The target is a response regulator from Bacteroidota, and the sequence used may represent a single domain of it.

Target sequence: MKPQIIKEFSILLVEDDSVANYLATHKLNHLGIENVSCVENGLDALTYIENNTCPDIIFLDINMPIMDGFEFLAEKEANNMCPDSKVVIVTSSLRPCDREKSNEFTSVVDFLEKPLSYPKIEDILLKISLNRVA

Starting binder, a helical minibinder of 93 residues: SQIEILKQMIKNVKRSLKYVEENLGNEDMIEYAKDVIEFFEKDLKLMEKLAKKMSSGNSEEIKEEIKDVMEVAMDVYDEFVERLQKAERKANQ

Predicted complex (target, then binder):
């Protein structure tokens, strides 16, 4: 059941590191998800969701140039953009203050530590797909 | 391209090596990062040779070899990121 639902997800990667984007895209494609888009900062992420169909899932790095992940979330929420998109924060460190701040945003469904491995991707995709079926 | 991704992997690991040398001083991580750089530099030379062979024929066997090189490179890069993360956590204790 889960592989067919997961394959239909549209995913936006918000990440400034091209290697991280390549690896994440490769893993998602291997799992059968072909609708994957990448942007490299929060401002480009805002432009993307303003001008395109809302992604089902946003994988969001916090530390980015130009506009960081929390600034992006603040703008997205203030303007009620893509309210049904599920945000998964992916970070290089597990600071308690960053986890607490992420709880201020209703679209954030999880907070993960880098690297974005196959087990982490599979677990979060399953979690999101089960919530949708319910 | 895959050659450009390998070049960026090398740049990223070199930047991480400098960070470890200046901020963490973890000798095991320093030596490991140097080994990873050397590995990726050999991969890059191999990929450049394979790219030249693609333009001259036998494309299906060469495409498979390129895929295999990149799969291993991606696994090595993920392990490097994991070890760097662990080294950073240890330094914060």

The site combines a helical face of the target (Ser18, Val19, Tyr22, Leu23, His26 and Lys27) with nearby Asp17, Ser92, Glu113, Lys114, Pro115 and Lys120. The binder meets it with helices 1 and 3. All structures and binding effects here are computational predictions, not experimental measurements.

## Trial 1

I5H+Q8D+E82K is predicted to render the binder much less potent than the starting design. Originally, binder Ile5, Gln8 and Glu82 rest against target Tyr22, Val19 and Pro115, respectively. The variant cannot be placed reliably on the target, so its contacts are unknown and no single replacement can be blamed.

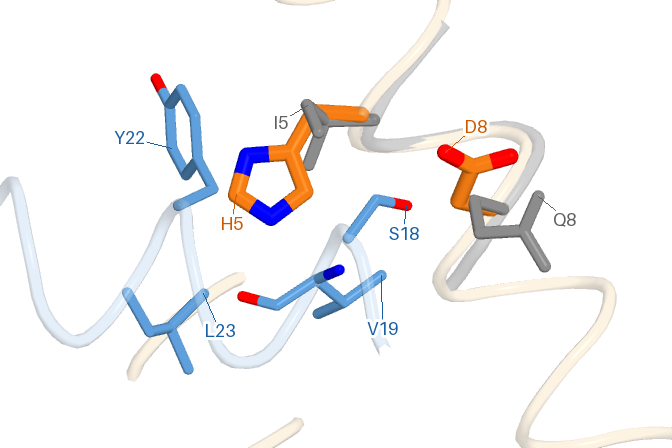
I5H and Q8D overlaid on the earlier pose near target Ser18, Val19, Tyr22 and Leu23, with old side chains gray, new ones orange and target residues blue. Dashes in these pictures mark polar contacts in a single prediction; the text follows the consensus of the predictions, so the two can differ.

## Trial 2

With Q2W+N12K+E71Q, the binder is modelled to bind far more loosely. Binder Trp2 gains contact with target Tyr22 and His26, and Lys12 exchanges a hydrogen bond to target Asp17 for a salt bridge. However, Gln71 lacks the hydrogen bond of Glu71 to His26, and binder Met70 and Met74 both leave Tyr22. The new contacts apparently do not compensate for those disturbed.

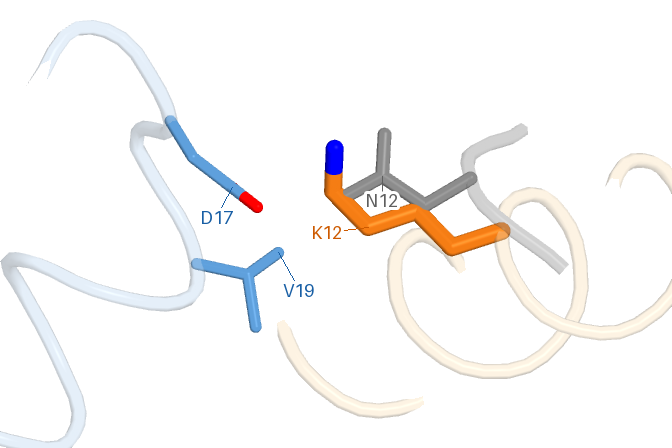
N12K beside target Asp17 and Val19.

## Trial 3

Q2M+Y77I+E82R is expected to lower affinity sharply. It removes the binder's Tyr77 ring from target Val19 and reverses the charge beside target Pro115, while Gln2 only grazed the target. No dependable complex emerges to distinguish these effects.

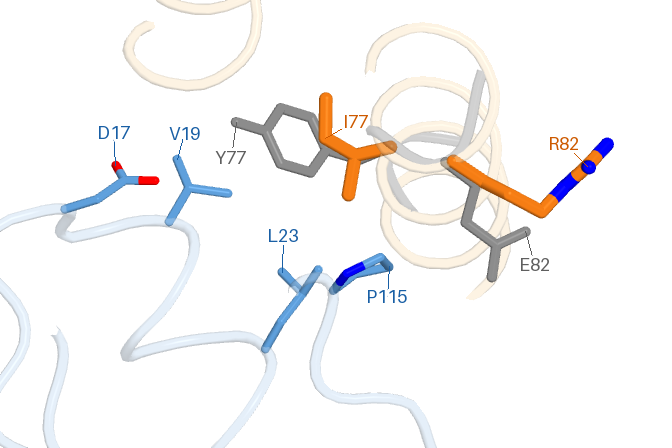
Y77I and E82R overlaid on the earlier pose near target Asp17, Val19, Leu23 and Pro115.

## Trial 4

Applied to this binder, D35K is predicted to benefit binding, and the variant becomes the current lead. Position 35 lies in binder helix 2, where neither side chain holds a steady contact with the target. The charge reversal may act indirectly, but the contacts do not explain the gain.

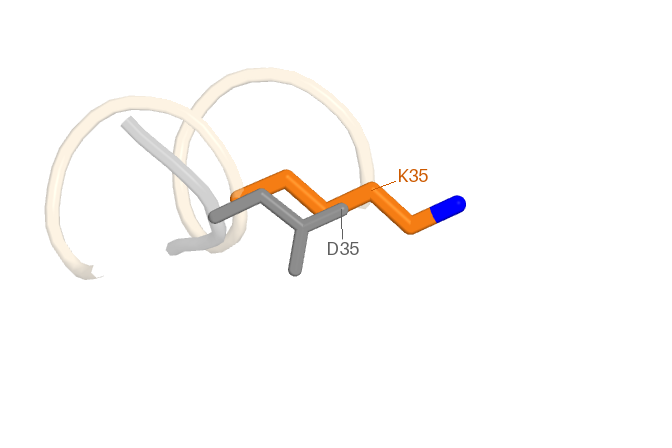
D35K, with no target residue close enough to draw.

## Trial 5

Upon Q2R+E71K+M74L, the complex is predicted to form much less readily than with the current lead. Binder Leu74 keeps the contacts of Met74 with target Tyr22, Leu23 and His26, and position 2 remains marginal. Lys71 cannot accept a hydrogen bond from His26 as glutamate can, and binder Asp78 loses contact with target Pro115. Either loss may contribute.

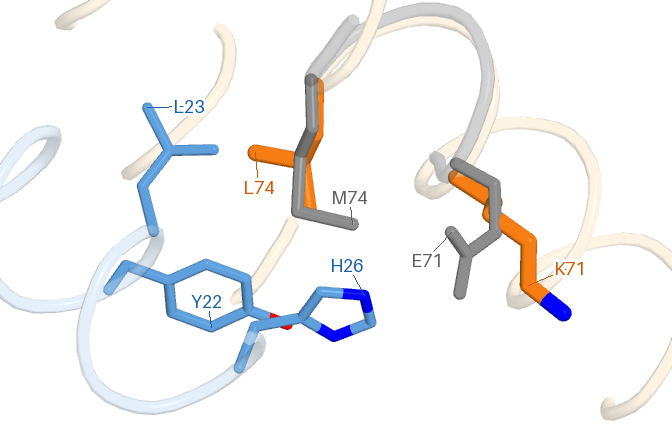
M74L and E71K near target Tyr22, Leu23 and His26.

## Trial 6

The prediction for E71L+Y77L+Q85N is a far looser binder. In the current lead, Glu71 hydrogen-bonds to target His26, Tyr77 covers Val19, and Gln85 lies against Glu113 while bonding to the Lys114 backbone. Leucine offers neither a hydrogen-bonding group nor a broad ring, but the variant's placement is too uncertain to assign a cause.

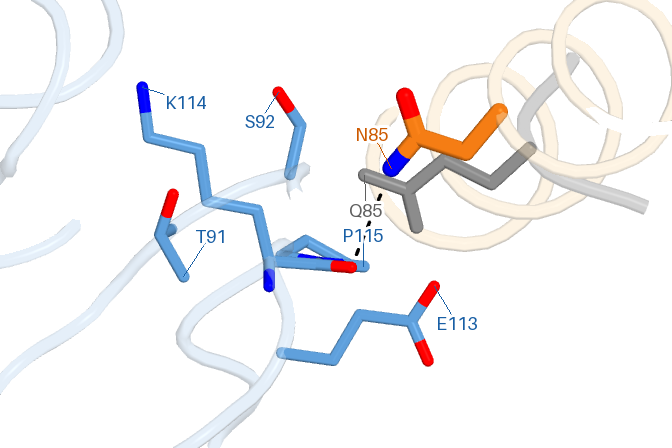
Q85N near target Ser92, Glu113, Lys114 and Pro115.

## Trial 7

I5M renders the binder markedly less potent in the prediction. Binder Met5 retains the contacts of Ile5 with target Ser18 and Tyr22 and adds Val19, yet Asp78 slips off target Pro115. The longer, more flexible side chain may seat the binder differently than compact, branched isoleucine does.

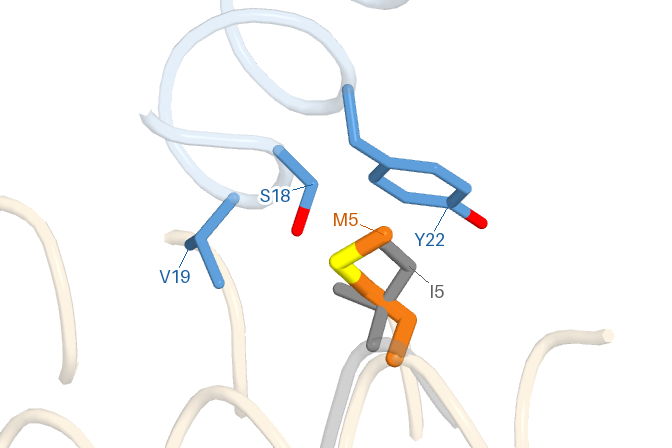
I5M against target Ser18, Val19 and Tyr22.

## Trial 8

Once D78Y is introduced, computed binding is much weaker. Binder Asp78 forms a salt bridge with target Lys27 and touches Pro115, whereas the variant has no trustworthy bound arrangement. Tyrosine is neutral and bulky, so lost charge pairing, crowding or both are plausible causes.

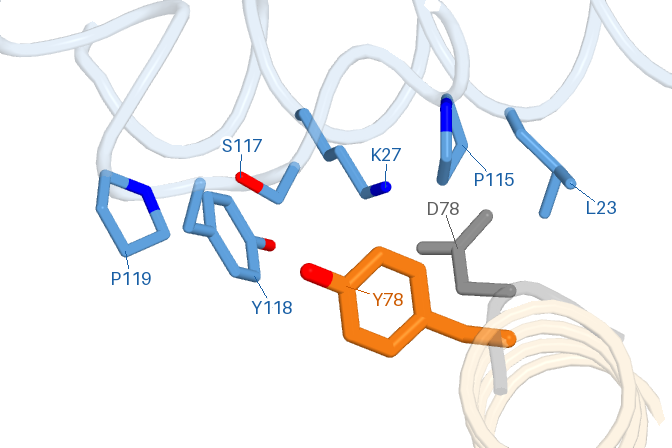
D78Y near target Leu23, Lys27, Pro115 and Tyr118.

## Trial 9

Q2M+M74R+R89Q is expected to reduce affinity severely. It puts a charge where binder Met74 nestles among target Tyr22, Leu23 and His26, and removes the charge that pairs Arg89 with target Glu113. Both changes look unfavorable, although the variant's contacts cannot be resolved.

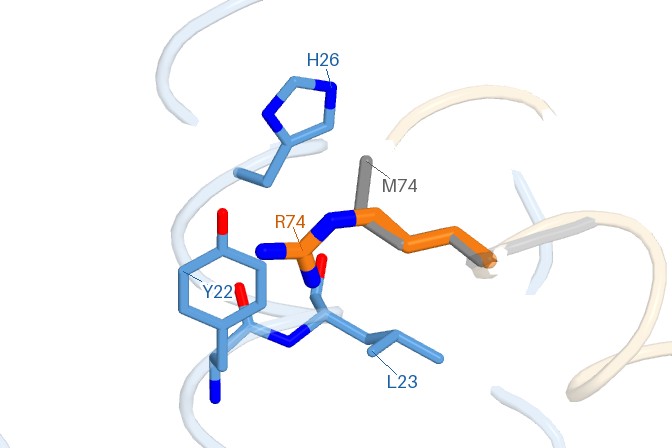
M74R overlaid on the earlier pose near target Tyr22, Leu23 and His26.

## Trial 10

Q8D+Q85N+E88K is predicted to favor binding, and all three replacements join D35K in the current lead. Binder Asp8 hydrogen-bonds to target Ser18, where Gln8 leaned on Val19. The shorter Asn85 preserves the Glu113 contact and the bond to the Lys114 backbone, and Lys88 brushes target Ser92, whereas Glu88 had no steady partner.

The new hydrogen bond may help, but no replacement is isolated. Q8D and Q85N also appear in trials 1 and 6, so those losses probably depend on the accompanying changes.

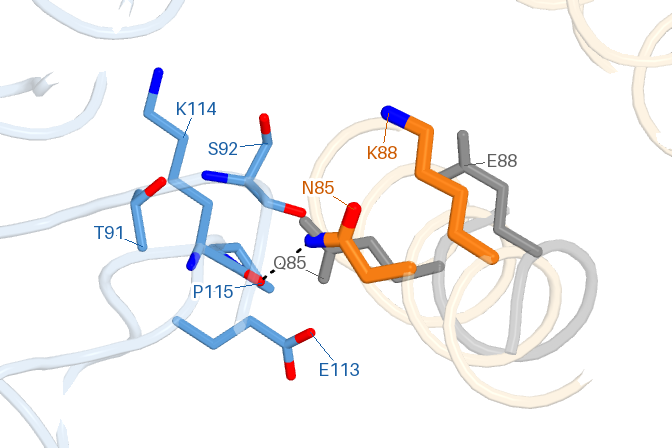
Q85N and E88K near target Ser92, Glu113, Lys114 and Pro115.

## Trial 11

With G57K, the modelled complex forms less readily. This binder loop position has no steady target contact before or after, yet Met70 loses target Tyr22 and Glu71 loses its bond to His26. Glycine permits backbone angles that lysine disfavors, so an altered loop may shift helix 3.

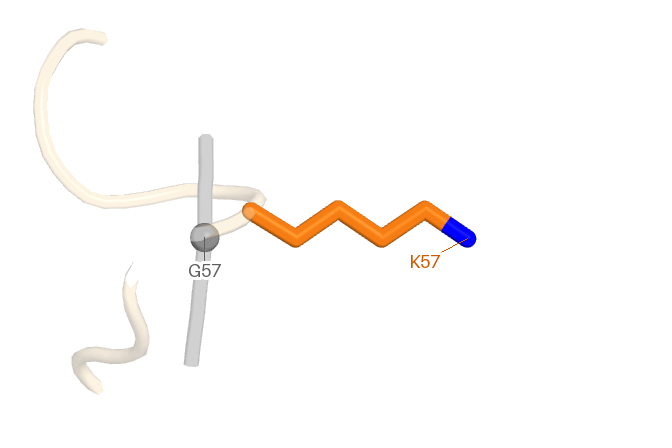
G57K, with no target residue within drawing range.

## Trial 12

D8L+M74F+R89V likely gives a looser binder, according to the computation. Binder Phe74 keeps the same three partners as Met74, but Leu8 gives up the hydrogen bond to target Ser18 and Val89 the salt bridge to Glu113. Binder Met70 and Asn85 also lose contact with Tyr22 and Glu113, respectively. Nonpolar side chains seem poor substitutes at these polar contacts.

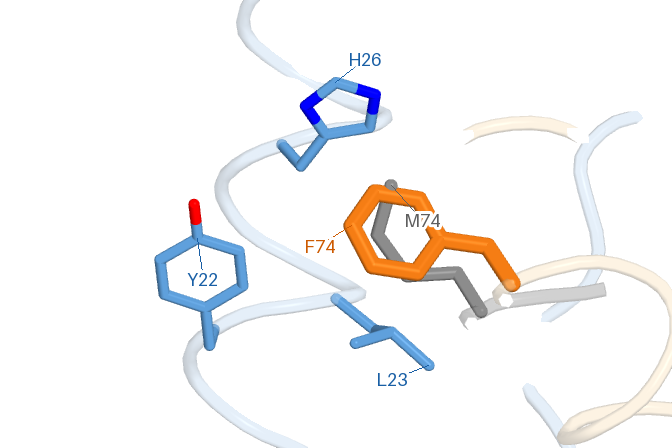
M74F against target Tyr22, Leu23 and His26.

## Trial 13

K45P+L46K+A87V leaves the binder's predicted potency about the same, and is not carried forward. None of these binder positions steadily touches the target before or after, although proline could strain helix 2. The hydrogen bond from binder Glu71 to target His26 disappears, suggesting that it is not indispensable.

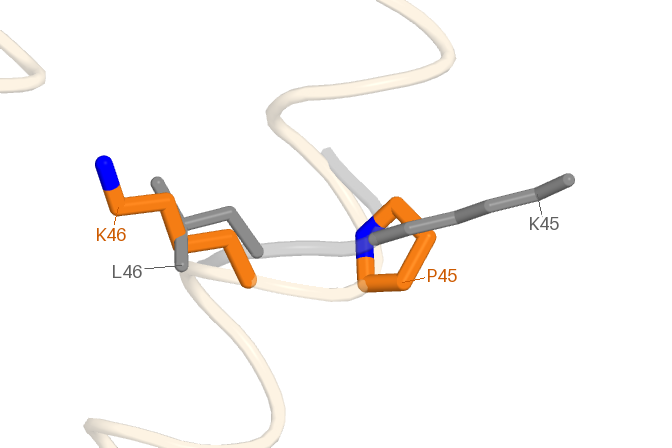
K45P and L46K, with no target residue nearby to draw.

## Trial 14

Once E71H+M74Y+V81L is applied, the binder is predicted to bind far more loosely. All three replacements enlarge helix 3 side chains that face the target: Glu71 at His26, Met74 at Tyr22, Leu23 and His26, and Val81 at Lys114 and Pro115. Crowding is possible, but no reliable complex is available to show it.

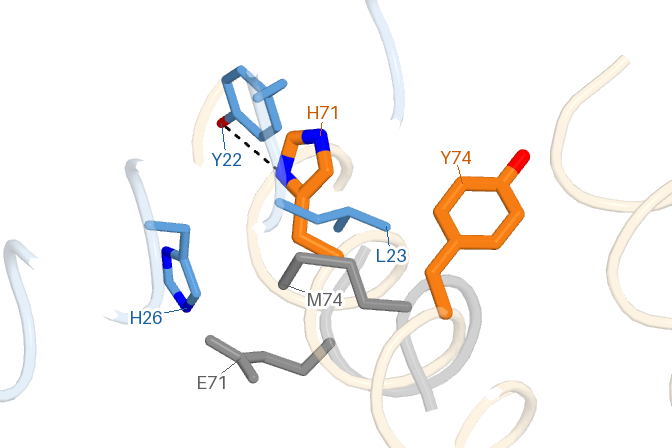
M74Y and E71H near target Tyr22, Leu23 and His26.

## Trial 15

K53A+K67D+F80H is expected to raise affinity, and the variant becomes the current lead. Position 53 in binder helix 2 and positions 67 and 80 in helix 3 have no steady target contacts in either design. Together the replacements make the binder more negative and remove a hydrophobic ring, but the contacts do not account for the improvement.

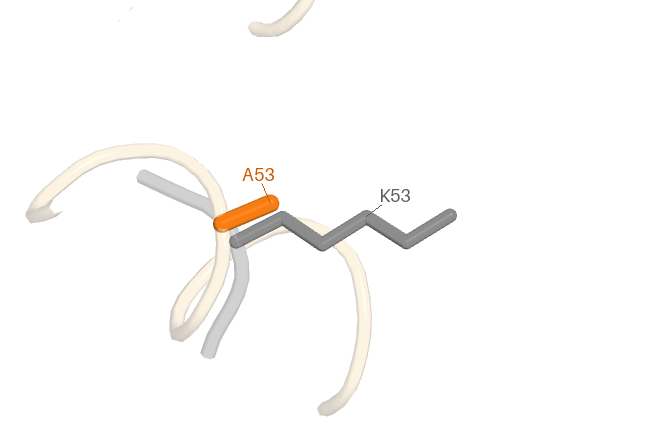
K53A, with no target residue close enough to show.

## Trial 16

Applied to the current lead, N85K is predicted to be strongly detrimental to binding. Binder Lys85 keeps the bond to the target's Lys114 backbone and adds a salt bridge with Glu113, but it also approaches positively charged Lys120. Binder Asp78 loses Pro115, and Val81 loses Lys114. Repulsion and disturbed packing probably outweigh the new ion pair.

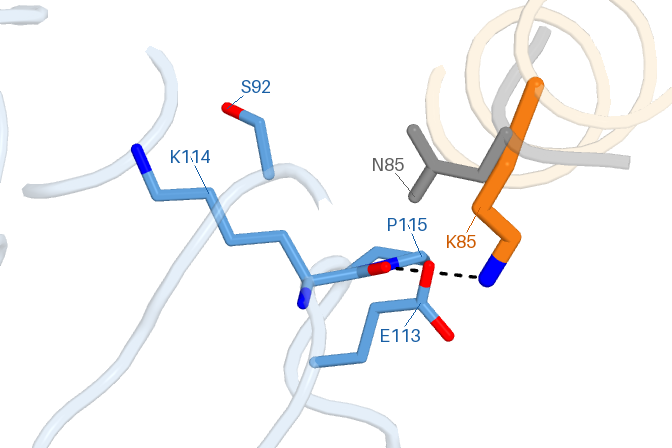
N85K near target Ser92, Glu113, Lys114 and Pro115.

## Final design and target preferences

The best design overall, from trial 15, carries Q8D+D35K+K53A+K67D+F80H+Q85N+E88K. It has a confidently modelled interface and is predicted to bind far better than the starting design.

Final sequence: SQIEILKDMIKNVKRSLKYVEENLGNEDMIEYAKKVIEFFEKDLKLMEKLAKAMSSGNSEEIKEEIDDVMEVAMDVYDEHVERLNKAKRKANQ

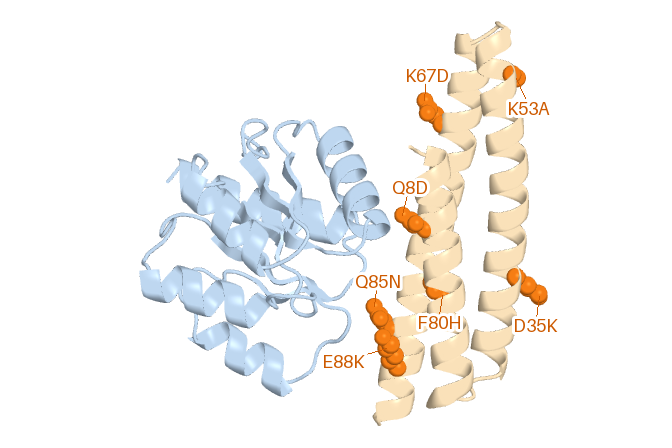
The final complex, with the target pale blue, the binder pale orange and side chains that differ from the start as orange spheres.

The predictions favor a largely nonpolar center, with binder Ile5, Met9, Met70, Met74 and Tyr77 covering target Val19, Tyr22 and Leu23. Position 5 prefers branched isoleucine to methionine. Every variant altering Met74 or Tyr77 fares worse, though always with other replacements present. Binder Val81 and Glu82 extend the packing to target Pro115.

Around this center, the predictions favor matched polar partners. Binder Asp78 and Arg89 pair with the charges of target Lys27 and Glu113, while Asp8, Asn12 and Glu71 hydrogen-bond to Ser18, Asp17 and His26. Position 85 suits a neutral amide that reaches the Lys114 backbone.

The changes most clearly disfavored are methionine at binder position 5, tyrosine at 78, lysine at 85 and, less severely, lysine for loop Gly57. Positions outside the interface can improve predicted binding, whereas an added contact offers no assured gain when existing packing is disturbed.